The starting design is a 79-residue minibinder built from beta strands, modelled against a YbjN domain-containing protein from Burkholderiales. Every structure and every effect on binding described here is calculated, and none has been measured.

The target sequence: MTMEHTNSNLLTTLNAEQMADAIKAAGCAVTSIEHDGVVRLHSASHGIGFQVLWGNEASPGQYADLTLSCPLRVQGGDLPAGLLAEWHRSKRFARVAQHGDFVVLEMDVLVAGGVSATHLNINLQLWTQMMGQFFLFLRNFTPADASVAAPAAAPAVVEEETVPA

The starting binder: GRIEIFFSRSEILDVEASGVNGRLFLSVELRDLDTGFVRAVEYVWDNVEFISVEKLADNEWRVRFEDNGEIWDIIIRAN

Co-folded model of the target and the binder:
């Protein structure tokens, strides 16, 4: 049964449990690591890991925003020229930056002002789609050979395993 | 401080760690003991300073970092 809800069910902050539940509801496994009283969440989609980087803290353990982050190591340390510029010319929603030997896909999620649980789920679904696009984009831009069609991303992302606990 | 990360039914093939612009990047390369497939698990810590990565034993590694003047060890194990 679908119910109409008023704004009284809005999320204005997220804690680690709420975010972990949302990640699970989006179909992703979640593992937590505690560091200095802060719960860090790690997950995976398409066989690629991602994690939650907490943003602004409205009260202890309650966050008004966060960043979903997917770091990947670039073998050899160099990206093809123009790869980052082309991503930002042609893609929405998620940013890509290079940090040393890592290329990092990130998407911010803001809940300040109030969002529904459904809206949060939609943002997580969007994030997993952007991860899939990112992997495919990187494969298509590999310096291996412009004459070789990139393999489909599906074989590399079909491996799913519970994040260790 | 101390953080423990454990991978069940796995063999650790390598652990790499580096610090870039106040972020610690940690990569753990694993072999699944049931399937033989190899994968990597990536972690990021913000606002920390990487110090070292060291193999202590087969399937046991230590990654050390500093957080606000406090030394932290990540102990990574598999079995």
């Amino acid at each position: 049964m679908t119910m109409e809800h008023t704004n009284s069910n809005l999320l204005t902050t997220l804690n680690a449990e709420q975010m972990a539940d949302a990640i699970k509801a989006a179909g992703c496994a979640v593992t937590s690591i505690e560091h200095d009283g802060v719960v860090r969440l790690h997950s995976a989609s398409h066989g690629i890991g991602f994690q939650v980087l907490w943003g602004n803290e409205a009260s202890p353990g309650q966050y008004a925003d966060l960043t979903l982050s997917c770091p990947l190591r670039v073998q050899g340390g160099d990206l093809p020229a123009g790869l980052l510029a082309e991503w930002h010319r042609s893609k929405r929603f998620a940013r890509v930056a290079q940090h040393g030997d890592f290329v990092v896909l990130e998407m911010d999620v803001l809940v300040a002002g109030g969002v529904s649980a459904t809206h949060l789920n939609i943002n997580l679904q969007l994030w997993t789609q952007m991860m899939g696009q990112f992997f495919l984009f990187l494969r298509n831009f590999t310096p291996a050979d412009a004459s070789v069609a990139a393999p489909a991303a599906a074989p590399a992302v079909v491996e799913e395993e519970t994040v260790p606990a | 401080g101390r953080i423990e990360i454990f991978f069940s039914r796995s063999e650790i093939l390598d652990v790499e760690a580096s610090g870039v612009n106040g972020r610690l990047f940690l990569s753990v390369e694993l072999r699944d003991l049931d399937t033989g497939f190899v994968r990597a698990v990536e972690y990021v810590w913000d606002n920390v300073e990487f110090i070292s990565v060291e193999k202590l034993a087969d399937n046991e590694w230590r990654v050390r970092f500093e957080d606000n003047g406090e030394i932290w060890d990540i102990i990574i194990r598999a079995n």

The binder's fourth strand lies along the target's sheet, with backbone hydrogen bonds from E42 and V44 to target H42 and Q51. On one side, binder I3, W45, F65, D67 and W72 surround target H35. On the other, binder F25 rests among target P71, H99, F102 and V104, while binder E16 and R23 form salt bridges with target R73 and E106. Each step makes one or more swaps in the parent, the best binder so far.

What does F7Y/F37E do? Predicted binding is essentially unchanged, and the parent stays. Neither position, on strands 1 and 4, holds a steady contact with the target before or after, which probably explains why an added hydroxyl and charge matter so little.

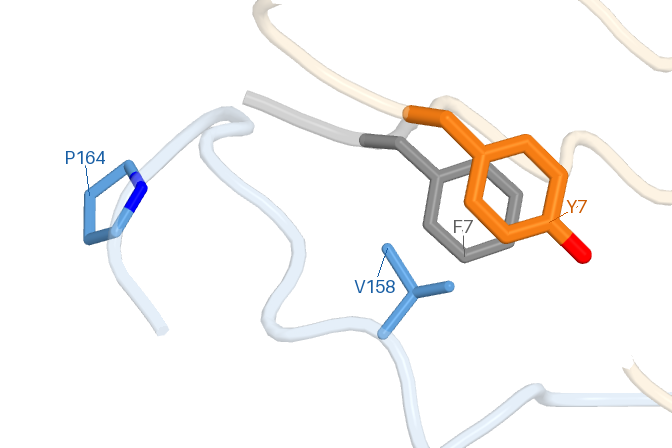
F7Y, with the old side chain in gray, the new one in orange, and target V158 and P164 in blue. Here and below, any dashes link polar atoms that lie close in one sampled model; the text goes by what most predictions agree on, which may be fewer bonds.

How does W45D fare? It is expected to hurt badly. The parent's tryptophan, on strand 4, hydrogen-bonds to target H35 and lies against both it and target R40. Aspartate has neither the broad ring nor its hydrogen-bond donor, and the variant cannot be placed reliably on the target.

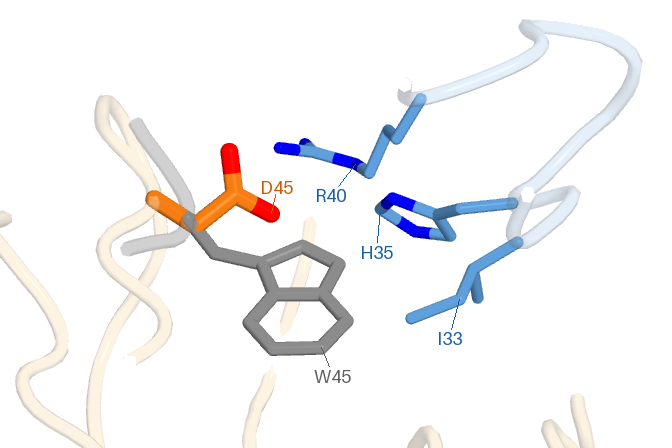
W45D laid onto the parent's pose, beside target I33, H35 and R40.

What about another aromatic ring there, with W45F? This too is strongly disfavored by the calculation, and the pose is uncertain. Phenylalanine is smaller and lacks the indole NH, so aromatic character alone seems insufficient to replace tryptophan.

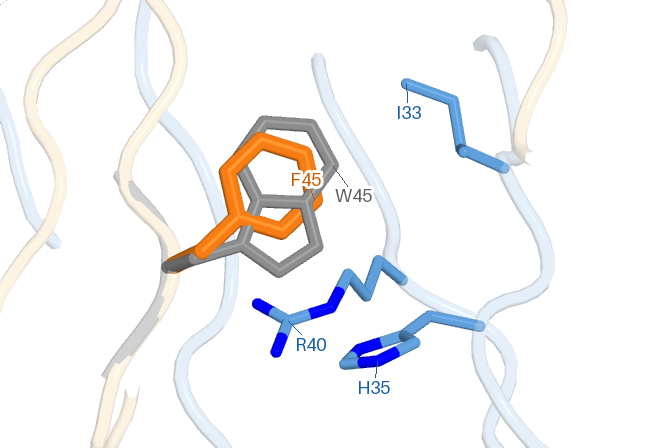
W45F on the parent's pose, with target I33, H35 and R40.

What happens with I3V/F65I? Predicted binding is sharply reduced. Both original residues, on strands 1 and 6, touch target H35. Shrinking them may loosen the enclosure around that histidine, though there is no dependable pose to inspect and neither swap is tested alone.

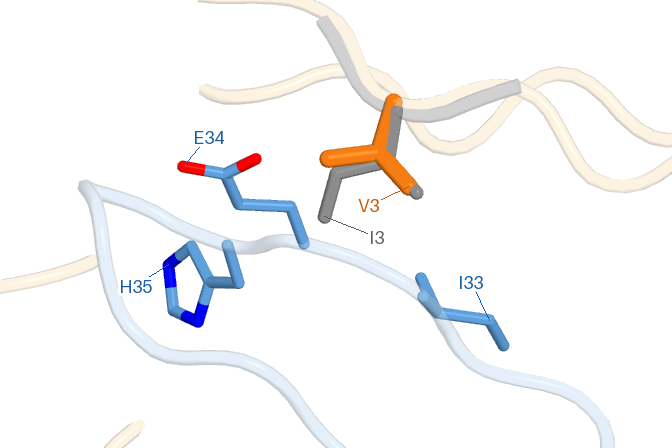
I3V on the parent's pose, near target I33, E34 and H35.

And two swaps on strand 4, E42N/W45E? The pair is predicted to be very harmful. It alters the residue whose backbone bonds to target H42 and removes the ring lying against target H35 and R40. No trustworthy arrangement emerges, and this step cannot separate the two effects.

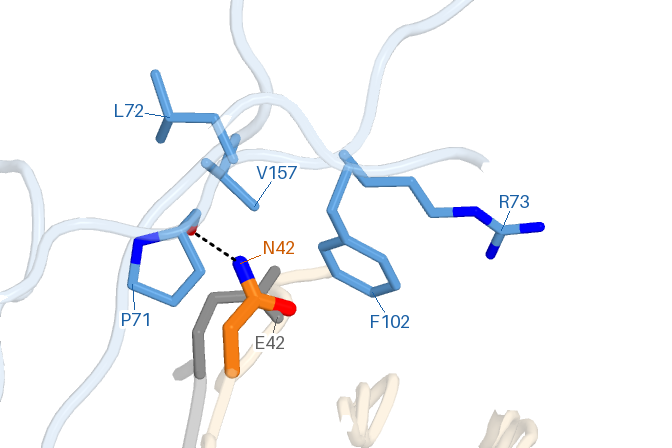
E42N with target P71, L72, R73, F102 and V157.

What does E42N do by itself? Predicted binding is greatly improved, and this variant becomes the parent. In place of glutamate's backbone bond to target H42, asparagine hydrogen-bonds to the backbone of target P71 and nestles against target P71 and F102. Binder V44 meanwhile moves its contact from target P71 to L53. A short, neutral amide that can donate a hydrogen bond plausibly suits this largely nonpolar patch better than a carboxylate. The result also points to W45E as the damaging half of the previous step.

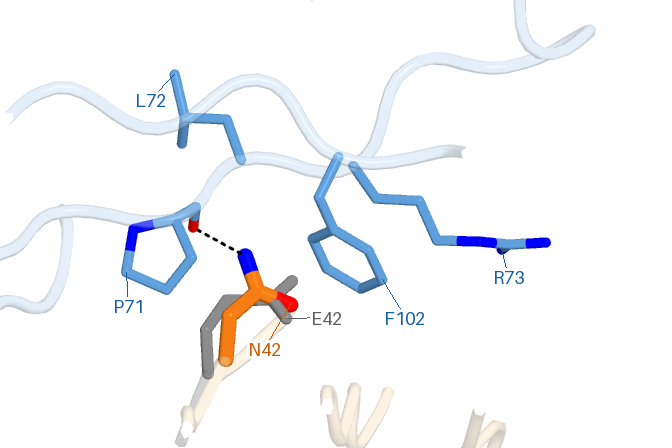
E42N beside target P71, L72, R73 and F102.

Where does I5H/W45E lead? It is predicted to be harmless but no real gain, so the parent is kept. Glutamate trades the tryptophan's contacts for a salt bridge with target R40, while histidine only grazes target I33 and H42, where isoleucine rested on I33. The binder shifts: its I3, S18 and S27 gain contacts with target R40, F102 and R73, and its I3, V20 and N42 lose theirs with target H35, H99 and F102. Only I5H separates this variant from E42N/W45E, so the cost of losing tryptophan apparently depends on the surrounding residues.

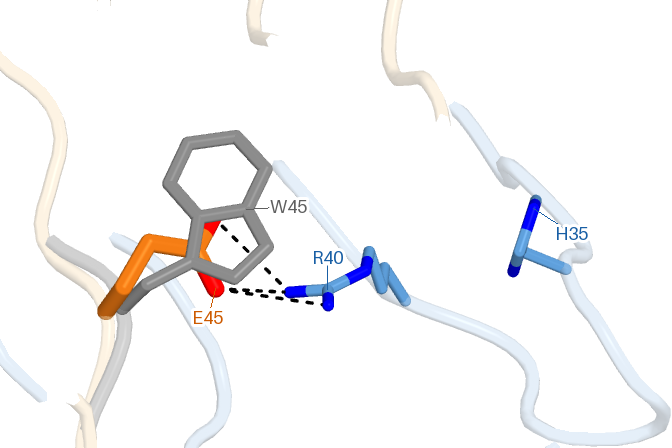
W45E with target H35 and R40.

What follows from replacing two tryptophans, with W45D/W72L? The calculation strongly disfavors it and finds no reliable placement. Binder W72, on strand 7, covers target H35 and D36, so two large rings leave the histidine's surroundings together. W45D was already damaging alone, which leaves the share of W72L unknown.

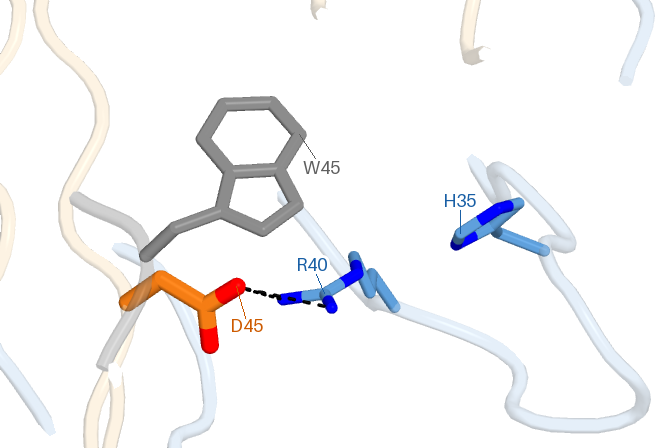
W45D next to target H35 and R40.

What does an added hydroxyl do in F25Y? It is expected to hurt. Tyrosine, on strand 3, keeps the contacts with target P71, H99, F102 and V104 and adds a hydrogen bond to H99. Other contacts appear, including a salt bridge from binder D46 to target R40, but binder W45 loses its hydrogen bond to target H35. That loss, or the cost of partly burying a hydroxyl, may outweigh the gains; the contacts do not settle it.

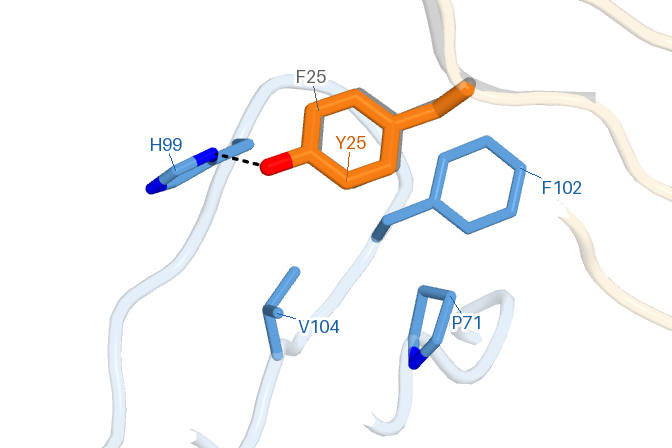
F25Y among target P71, H99, F102 and V104, with the parent laid onto the new pose.

How about F25V/D46Y? Predicted binding falls steeply, and the complex is no longer modelled with confidence. Valine probably cannot fill the space of the phenylalanine ring, while tyrosine adds bulk on strand 4, where aspartate only brushed target R40 and L53. Either swap could be responsible.

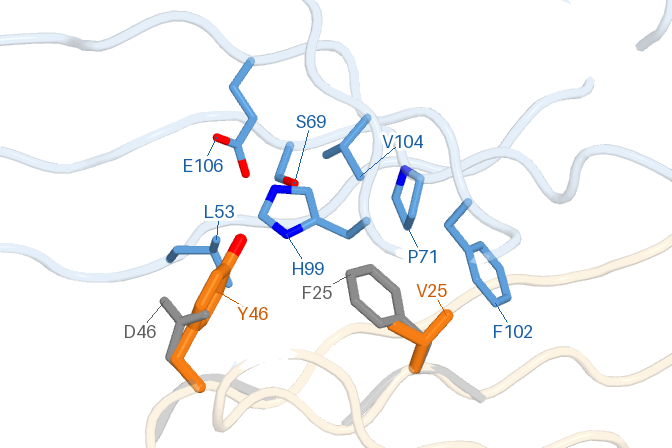
F25V/D46Y on the parent's pose, with target residues including L53, P71, H99 and F102.

What comes of F25W/V44T? It is expected to hurt a great deal, again leaving the pose unresolved. Tryptophan may be too large for the phenylalanine's site. Threonine brings a hydroxyl to a position where valine touches target Q51 and L53 and makes backbone bonds to target R40 and Q51. Their separate effects are unknown.

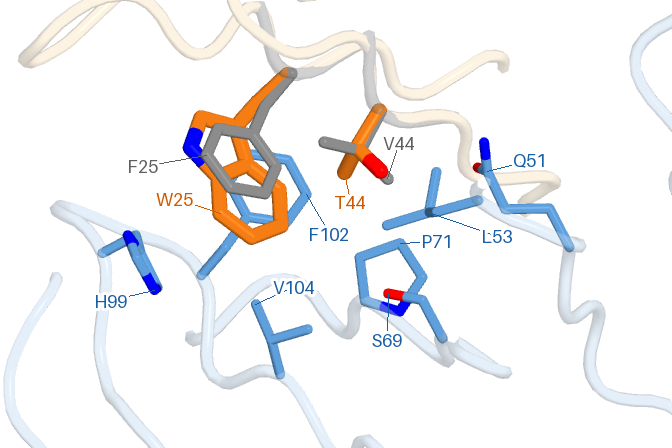
F25W/V44T on the parent's pose, with target residues including Q51, L53, P71 and F102.

What about a loop swap, N21D? The calculation favors it, and it is carried forward. Asparagine hardly reaches target H99, whereas aspartate sits against it and forms a hydrogen bond. A carboxylate is a good acceptor for a histidine NH, which likely accounts for the gain.

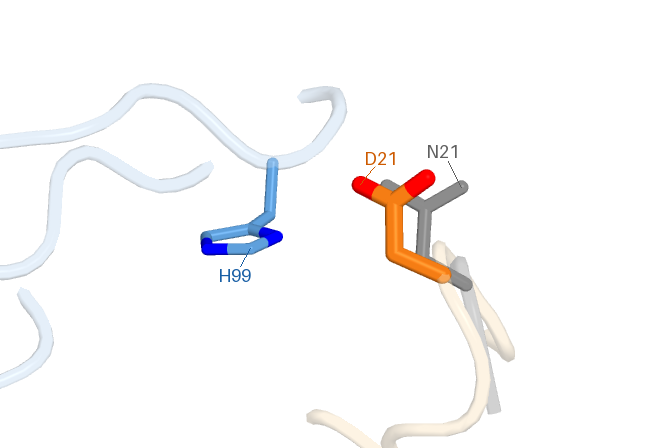
N21D and target H99.

How does strand 4 respond to V44N? Predicted binding is reduced. Asparagine keeps the backbone bond to target Q51, adds hydrogen bonds to target Q51 and S69, and touches target P71, but the backbone bond to target R40 goes. Despite some new contacts elsewhere, binder Y43 leaves target I33 and binder W45 leaves target H35. Valine, a natural strand former, may hold those neighbors in place better.

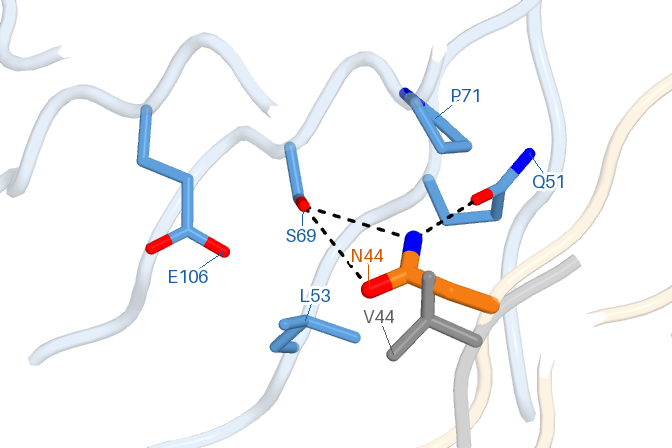
V44N with target Q51, L53, S69, P71 and E106.

What is the effect of I5F/V20N? It is predicted to be very harmful. Phenylalanine still meets target I33, but asparagine, on strand 2, touches only target H99, where valine also reached G100. The pose shifts, and again binder Y43 and W45 lose hold of target I33 and H35. Added bulk at one position or added polarity at the other could be the cause.

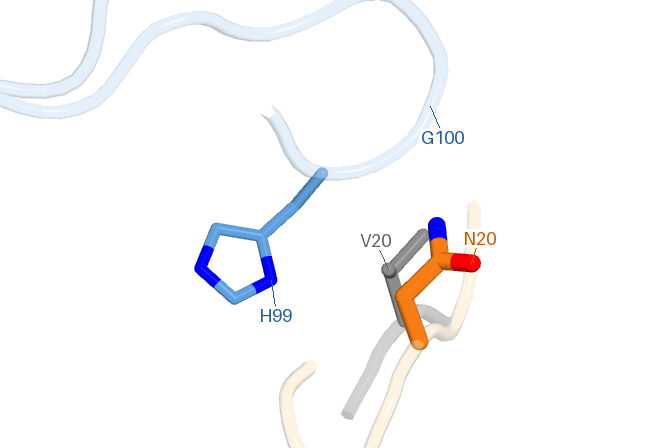
V20N near target H99 and G100, with the parent laid onto the new pose.

And S18Q/L26I? The pair is expected to help, and it joins the parent. Serine, on strand 2, scarcely reaches target F102; the longer glutamine lies against target D101 and F102 and hydrogen-bonds to both the backbone and side chain of D101. On strand 3, isoleucine just skims target F102, where leucine had no lasting contact. Binder S27 gains a contact with target R73, while binder N42 and W45 lose their packing against target F102 and H35. Glutamine offers the more visible explanation, but neither swap is tested alone.

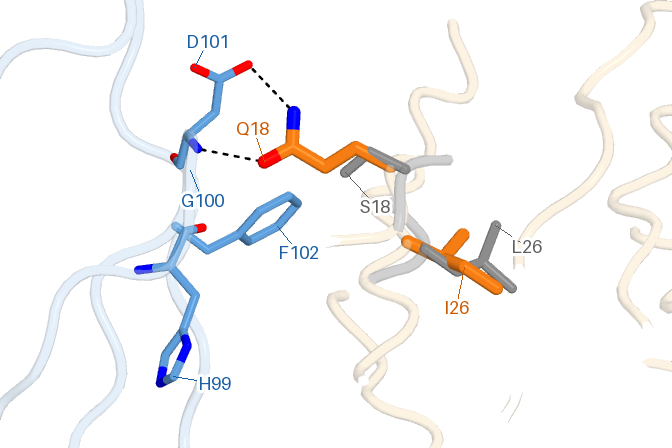
S18Q/L26I beside target H99, G100, D101 and F102.

The best design overall carries S18Q/N21D/L26I/E42N. Its interface is modelled with confidence, and its predicted binding is far better than that of the start.

Its sequence: GRIEIFFSRSEILDVEAQGVDGRLFISVELRDLDTGFVRAVNYVWDNVEFISVEKLADNEWRVRFEDNGEIWDIIIRAN

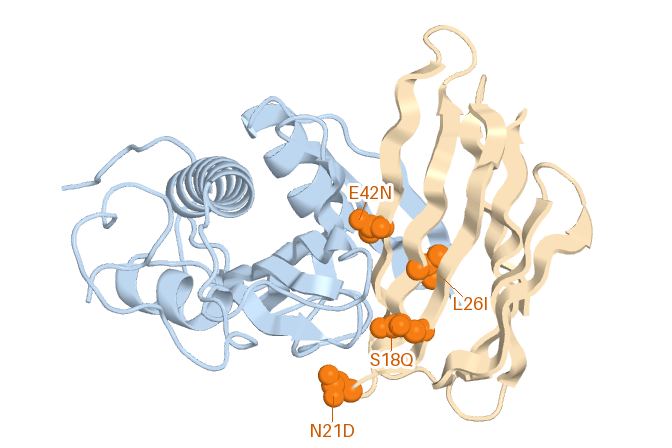
The whole final complex, with the target in pale blue, the binder in pale orange, and side chains that differ from the start as orange spheres.

For this target, the predictions favor a central binder strand held by backbone hydrogen bonds, with valine at 44 against target Q51 and L53 and a short, neutral amide at 42 reaching the backbone of target P71. On one flank, they favor surrounding target H35 with hydrophobic and aromatic side chains, binder I3, W45, F65 and W72, with hydrogen bonds from binder W45 and D67. On the other, the preferred design sets phenylalanine at 25 among target P71, H99, F102 and V104, with a small hydrophobic residue at 20 nearby. Polar partners line that patch: aspartate at 21 for target H99, glutamine at 18 (tested only with isoleucine at 26) for target D101, and arginine at 23 for target E106.

The predictions disfavor tyrosine at binder position 25 and asparagine at 44, as well as paired swaps that resize F25, trim I3 and F65, or combine a bulkier residue at 5 with a polar one at 20. Replacing binder W45 is tolerated only as glutamate alongside I5H, in a shifted pose and without gain. Extra hydrogen bonds are not enough in themselves: the variants that add them while losing the bond from binder W45 to target H35 are predicted to bind less well.